Our target was the ribosomal subunit interface protein from the Parcubacteria group, or possibly one domain of it.

Target sequence: MKIITKYTNFTSTPALDQYIEDKIGALEKYISKLVEKGVAEARVEVARTTKHHQKGDVYHVECNLQMPGKLLRGETEVSDVRVGIDEVKATMDLEIKKYMGRVRPQDSGGQKELRKLRGKE

We started from this 91-residue minibinder: DELDRYLRRQFRRRGPAYLYAYAIGVYNELRGAGREAEAERIAARLFRRMIRILREEGYDVERFVREFYELAEELEEEARRTLERLLEEAV

Structure prediction before any mutation:
Amino acid sequence: MKIITKYTNFTSTPALDQYIEDKIGALEKYISKLVEKGVAEARVEVARTTKHHQKGDVYHVECNLQMPGKLLRGETEVSDVRVGIDEVKATMDLEIKKYMGRVRPQDSGGQKELRKLRGKE
Amino acid sequence: DELDRYLRRQFRRRGPAYLYAYAIGVYNELRGAGREAEAERIAARLFRRMIRILREEGYDVERFVREFYELAEELEEEARRTLERLLEEAV
């Protein structure tokens, strides 16, 4: 799968480039035919934000996978870029499964009921 | 119509794989939202539009169907069976 990676306010390393390729590239197994036909494209961004925590910089990590008719997207903000890539990969895994019909969106009715109970207390 | 223009443009630019993947994505989104009857109705209409476009463009419809079956193996089983039936009915 072709992965276009952009770094903003961030200098990458060969090890990080390989980590992204390995993690995000593994998503191809769910859509191998679409990738073979050239209709799926992934774009990854790793950006150092202006935010600062006691443990240092905050990074924005996102992945956009352009599918026919729908853009699948995962993003997070983290203090550790590799953790961010792992989190985004997990989000993309779920979004791809939904696109392929293997997972249904969660019923929000249960969440509404929990809110009612908490509000009464 | 705007959808037909869009689908024809994508077919010309990206090939037939864009069309059958588009139908899969729309079907599964509606089905996943619990709108199963609507998902079938919309997918059937999309396949009919796509078959018409393919014939007008001179693309081998039998080849399109064969390629769809290969991709459909990656789908959840119920979705695969339904979409295969709807495509066959559109041809």

The site on the target included a helical stretch from K29 to L34, with K37, G38 and V39 just beyond; a strand-and-loop segment from M67 to K70; and a helix ending at K98, Y99 and M100 that ran into the loop at G101 to V103. The binder met this mix of basic side chains, hydrophobic patches and exposed backbone mainly with helix 2, helix 4 and the loop after helix 4.

All the structures and binding outcomes here were computed, and none was measured. Each variant was made from the running best and compared with it.

## Variant 1: E78D

With E78D, predicted binding was essentially unchanged. The glutamate, in the binder's helix 5, had no consistent partner, and the shorter aspartate only grazed target R104. We kept the starting design.

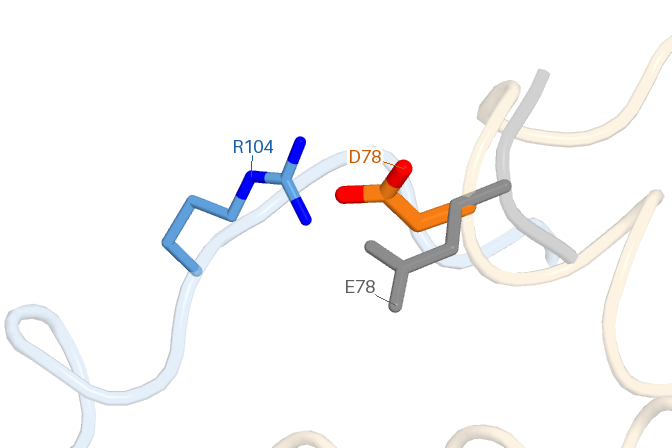
E78D near target R104, with the old side chain in gray, the new one in orange and the target in blue. Only one of the repeated predictions is pictured each time, with dashes for its possible hydrogen bonds; some don't hold up in repeat predictions, and the text doesn't count them.

## Variant 2: F11Y

The predicted effect of F11Y, in helix 1, was neutral. Neither ring engaged the target consistently, so the added hydroxyl apparently had nothing to offer. The running best stayed as it was.

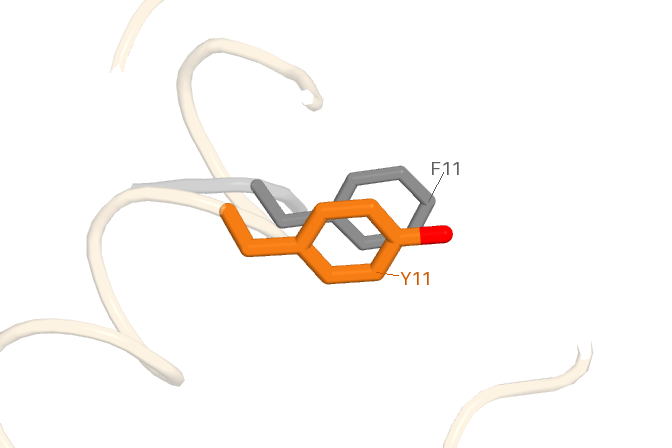
F11Y, with no target residue close enough to draw.

## Variant 3: E36D/E67Q/L75G

E36D/E67Q/L75G was a far poorer predicted binder and was dropped. Binder E36 had no regular partner, but E67 had formed a salt bridge with target K37, and L75 had rested against target M100 while its backbone hydrogen-bonded to R102. Glutamine removes the charge, and glycine removes a hydrophobic side chain and loosens the loop. Either could have mattered, but the variant could not be placed reliably on the target.

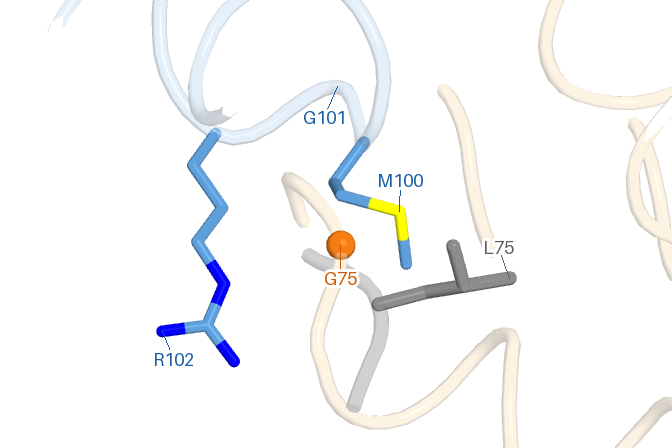
L75G with target M100, G101 and R102.

## Variant 4: G32N

G32N, in helix 2, made predicted binding stronger. The glycine had merely brushed target R104 and P105. Asparagine hydrogen-bonded to the backbone of target K98 and lay against P105. Carbonyls at the end of a helix often lack partners, which may explain why an amide suited this spot. This became the running best.

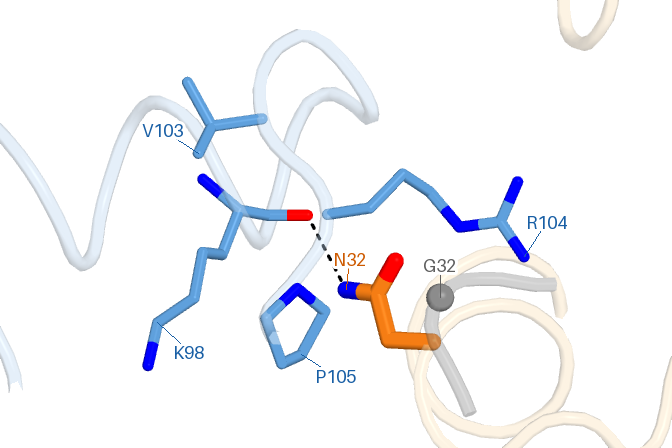
G32N with target K98, V103, R104 and P105.

## Variant 5: R14Y/N28R/N32S

For R14Y/N28R/N32S, the predicted effect was strongly negative. Binder R14, N28 and N32 had hydrogen-bonded to the target backbone at G38, Y99 and K98, respectively. Changing their reach and shape together may have undone those bonds, but with no trustworthy bound model we could not single out a cause. We set it aside.

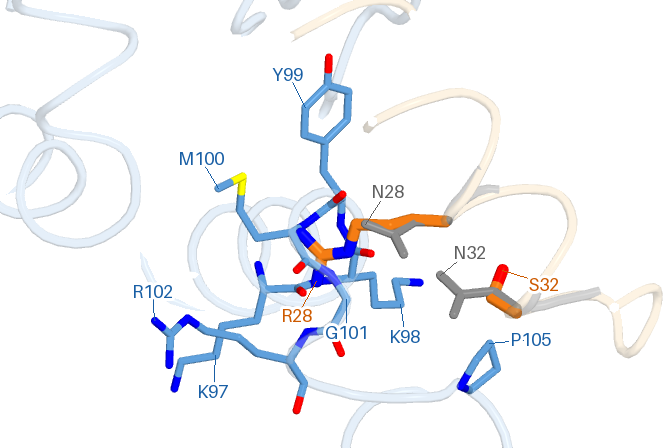
N28R and N32S, laid onto the earlier design's pose, with target K97 to R102 and P105.

## Variant 6: A21G

A21G was a better predicted binder. The alanine, in helix 2, had touched target L34 and P68. Glycine gave up those contacts but kept the backbone hydrogen bond to target Y99. Meanwhile, binder R14 gained a salt bridge with target E41, and binder A17 reached target V39. Removing the methyl group perhaps let the helix settle more comfortably, outweighing glycine's usual cost to helix stability. We carried it forward alongside G32N.

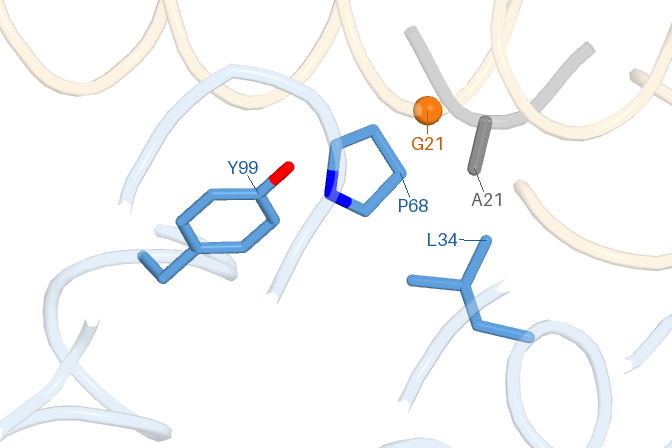
A21G with target L34, P68 and Y99.

## Variant 7: L71R

Predicted binding was much weaker with L71R. The leucine, in helix 4, had nestled against target K33 and L34, whereas the arginine variant had no dependable bound position. A long, positive side chain was probably a poor match for a hydrophobic patch beside a lysine. Leucine stayed.

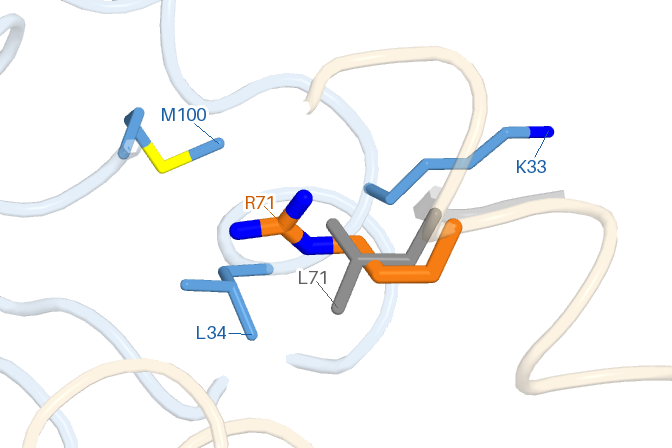
L71R with target K33, L34 and M100.

## Variant 8: R31E

R31E left predicted binding about where it was. The arginine, in helix 2, had lain against target R104 despite their like charges, and glutamate kept that contact without the repulsion. Binder N28 gained a hydrogen bond to R104, but binder E36 lost a salt bridge to it, and binder R14 lost touch with target V39. The gains and losses may have cancelled, and we kept R31.

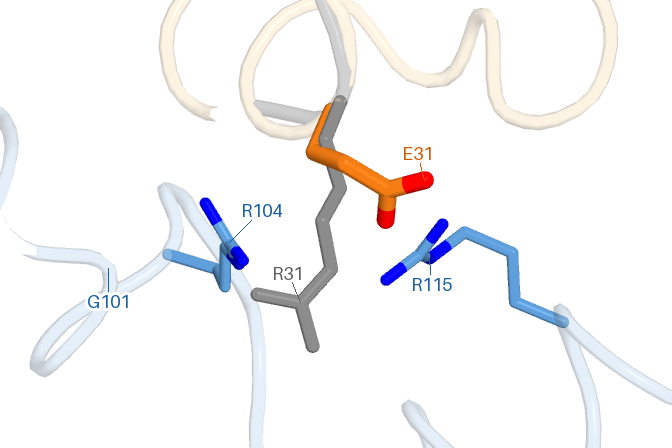
R31E with target G101, R104 and R115.

## Variant 9: E73Q

E73Q, in helix 4, had no appreciable predicted effect. Both glutamate and glutamine only skimmed target R102, suggesting that the charge was doing little for the interface. It was not carried forward.

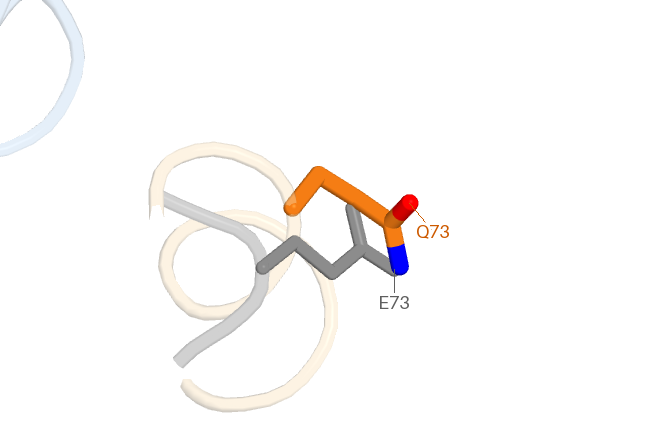
E73Q, with no target residue near enough to be shown.

## Variant 10: N28I

N28I was a much poorer predicted binder. Isoleucine preserved the asparagine's contacts with target Y99 and G101, but could not make its hydrogen bond to the Y99 backbone. Binder R14 also lost its salt bridge with target E41, although binder R31 gained a hydrogen bond to the target backbone at G101. Filling this space in helix 2 was apparently not enough without a polar partner for the backbone, so N28 remained.

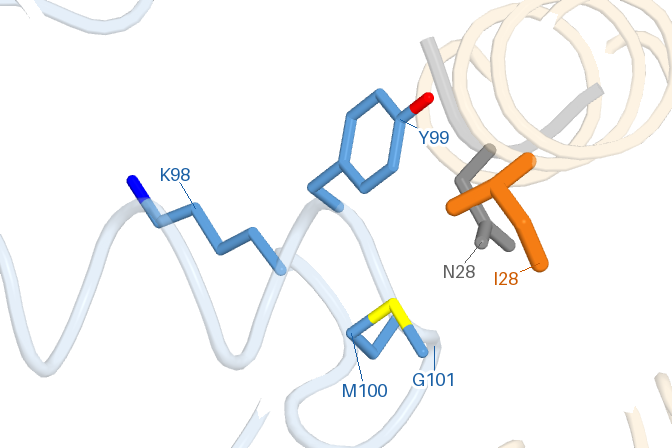
N28I with target K98, Y99, M100 and G101.

## Variant 11: L71V/E74D/E78R

Together, L71V/E74D/E78R were neutral for predicted binding. Valine still touched target K33 and L34. Aspartate hydrogen-bonded to the target backbone at S32 and K33 and kept its own backbone bond to R102, but lacked the glutamate's close fit against I31 and K33 and its bond to the S32 side chain. Binder position 78 stayed unengaged, and binder R31 and E36 lost contact with target R104. Shorter side chains of similar chemistry seemed tolerable in helix 4, but the running best stood.

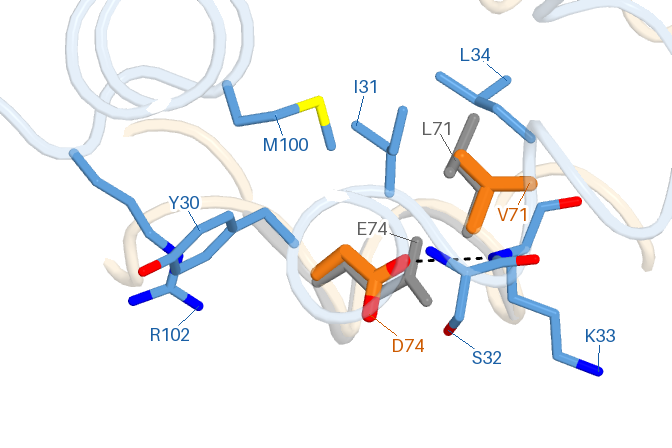
E74D and L71V, with the old binder laid onto the new pose, beside target Y30 to L34, M100 and R102.

## Variant 12: E36R

Predicted binding held level with E36R, in helix 3. The salt bridge to target R104 disappeared, and the arginine found no lasting partner. Binder R31 moved from target R104 to the G101 backbone, and binder R14 lost its pairing with target E41. Neither salt bridge appeared essential. We did not adopt this variant.

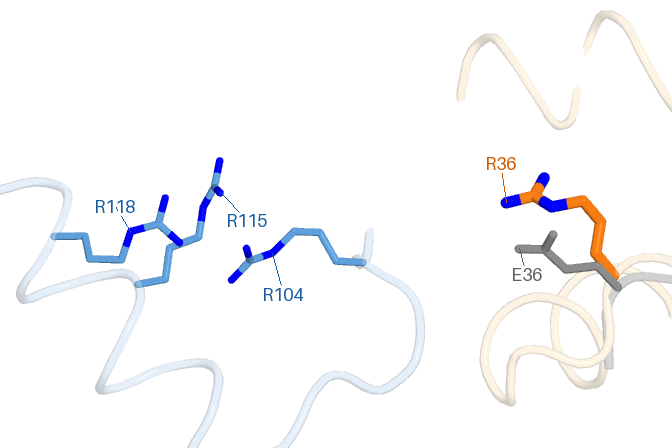
E36R with target R104, R115 and R118.

## Variant 13: L75F

The substitution L75F had a large negative predicted effect. Phenylalanine kept the leucine's contact with target M100 and backbone bond to R102, and even reached Y99. Elsewhere, though, binder N28 lost its close fit against target Y99, and binder R14 and E67 lost their salt bridges to target E41 and K37. The larger ring may have won its extra contact by disturbing the surrounding interface. We kept leucine in this loop.

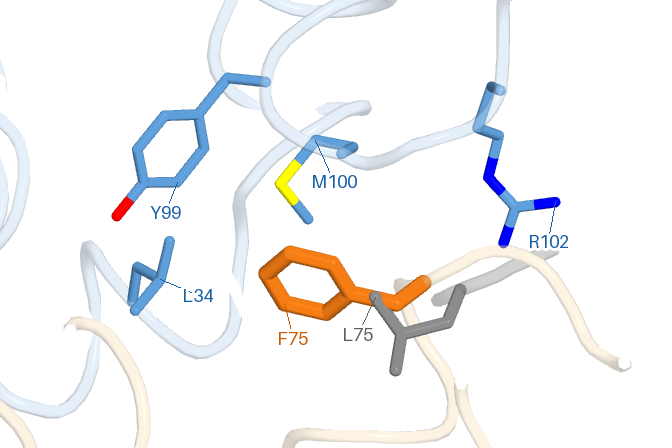
L75F with target L34, Y99, M100 and R102.

## Variant 14: G21A/E29L/E67Y

G21A/E29L/E67Y gave far weaker predicted binding and was rejected. Alanine again touched target L34 and P68, leucine leaned on target K70, which the glutamate had hardly reached, and tyrosine forfeited the salt bridge to target K37. The binder shifted, and its R14 lost contact with target G38, V39 and E41. This fitted the earlier preference for glycine at binder position 21, though the other substitutions could have contributed.

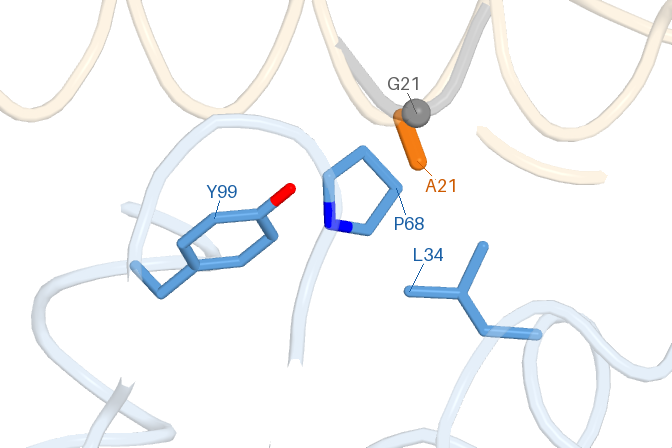
G21A with target L34, P68 and Y99.

## Variant 15: E36D

On its own, E36D made no real difference to predicted binding, and the running best was unchanged. Aspartate preserved the glutamate's salt bridge with target R104. That pointed toward E67Q or L75G as the trouble in variant 3, although the surrounding design had since changed.

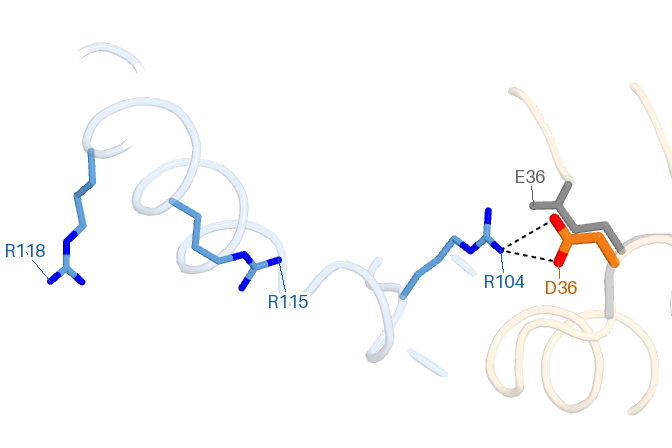
E36D with target R104, R115 and R118.

## Variant 16: N32Y/E36R/E74D

N32Y/E36R/E74D was a poorer predicted binder. Tyrosine lay against target K98 and V103 but lost the asparagine's hydrogen bond to the K98 backbone. Arginine gave up the salt bridge to target R104, and aspartate bonded to the target's K33 backbone but lost the glutamate's bonds to S32. Since E36R and E74D had each appeared in neutral variants, N32Y was the natural suspect, though it was not tested alone. We retained none of them.

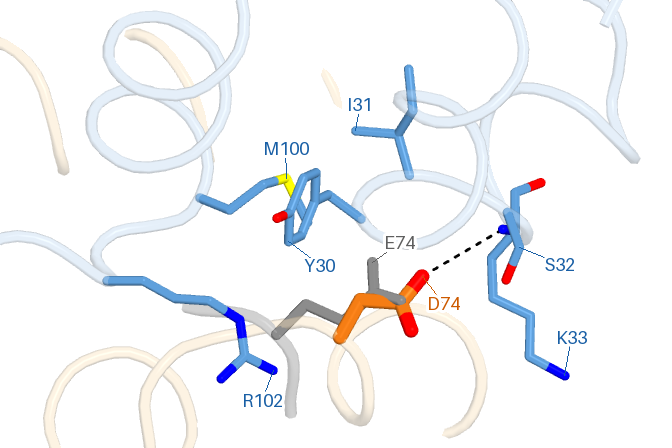
E74D with target Y30 to K33, M100 and R102.

## Variant 17: R14K/E36R/L71V

With R14K/E36R/L71V, the predicted effect was positive. Lysine only grazed target G38 and V39, losing the arginine's hydrogen bond to G38 and salt bridge to E41. Binder position 36 lost its pairing with target R104, while valine maintained contact with target K33 and L34. Binder I24 newly settled against target Y99, which may have helped, but the contacts did not fully explain the gain, and no single substitution could take the credit. All three entered the running best.

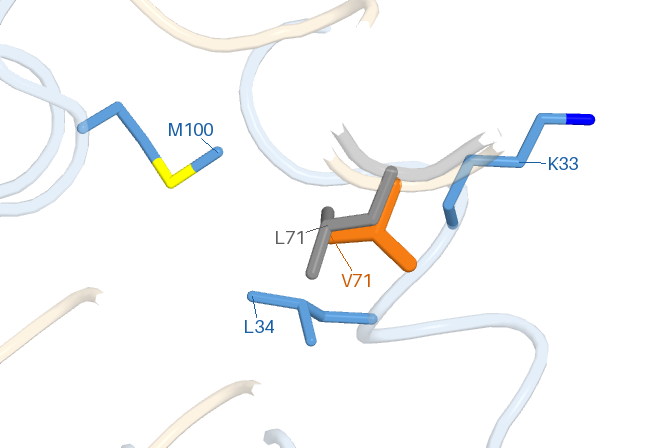
L71V with target K33, L34 and M100.

## Variant 18: A17G/E74W/E76Q

Predicted binding became much weaker with A17G/E74W/E76Q. Glycine loosened the alanine's contact with target K37 and V39. Tryptophan kept the backbone bond to target R102 but lost the glutamate's packing and hydrogen bonds along I31 to K33. Glutamine barely reached target M100 to R102, where binder E76 had fitted closely and bonded backbone to backbone with M100. Binder I24 also left target Y99, though binder N28 gained a bond to the M100 backbone. Any of these losses could have mattered, and we discarded the variant.

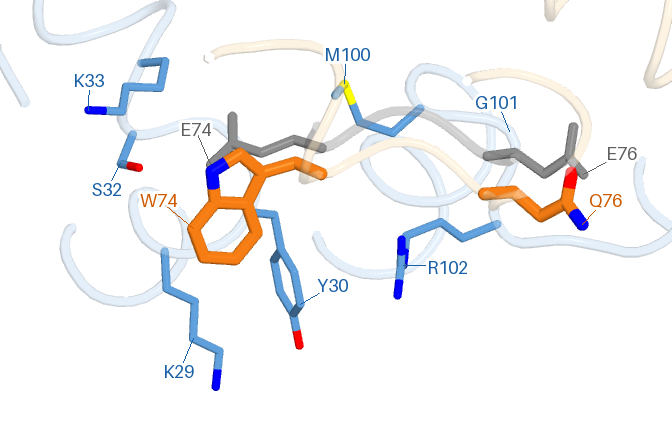
E74W and E76Q with target K29, Y30, S32, K33 and M100 to R102.

## The final design and its interface

The best design overall was variant 17, carrying R14K/A21G/G32N/E36R/L71V. It was a far better predicted binder than the start, with a confidently modelled interface.

Final sequence: DELDRYLRRQFRRKGPAYLYGYAIGVYNELRNAGRRAEAERIAARLFRRMIRILREEGYDVERFVREFYEVAEELEEEARRTLERLLEEAV

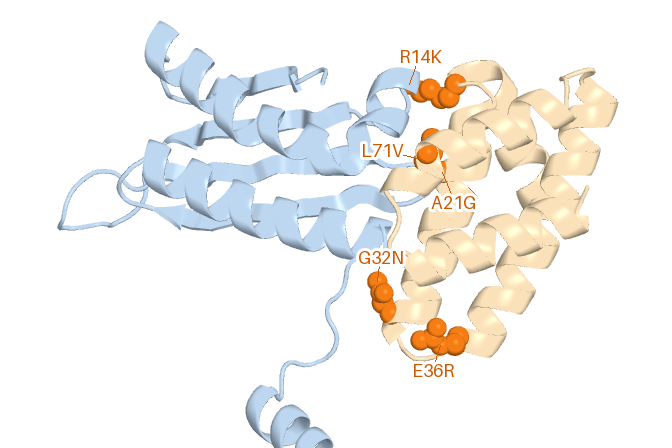
The whole final complex, with the target in pale blue, the binder in pale orange and side chains that differ from the start as orange spheres.

So what did this target want? Along helix 2, the predictions favored asparagines at binder positions 28 and 32, hydrogen-bonding to the target backbone at Y99 and K98, and glycine at binder position 21, where even alanine did less well. Around these, binder A17 met target K37 and V39, Y18 and Y22 covered target P68, and I24 lay against target Y99, although none of those was varied alone.

In helix 4 and its loop, the predictions favored modest aliphatic side chains: valine or leucine at binder position 71 against target K33 and L34, and leucine at 75 against target M100. Binder E74 bonded to the target backbone at S32 and K33, with aspartate tolerated in one combination, and binder E76 lay along target M100 to R102. The evidence for those acidic residues came only from combined substitutions.

Charge changes at binder positions 31, 36 and 73 made little predicted difference, despite the target's many basic residues. The substitutions to avoid, by these predictions, were a hydrophobic replacement for binder N28, arginine at 71 and a bulky ring at 75, and more tentatively large aromatics at 32 and 74. Above all, the predictions favored polar partners for the target's exposed backbone, with hydrophobic side chains small enough to leave that fit undisturbed.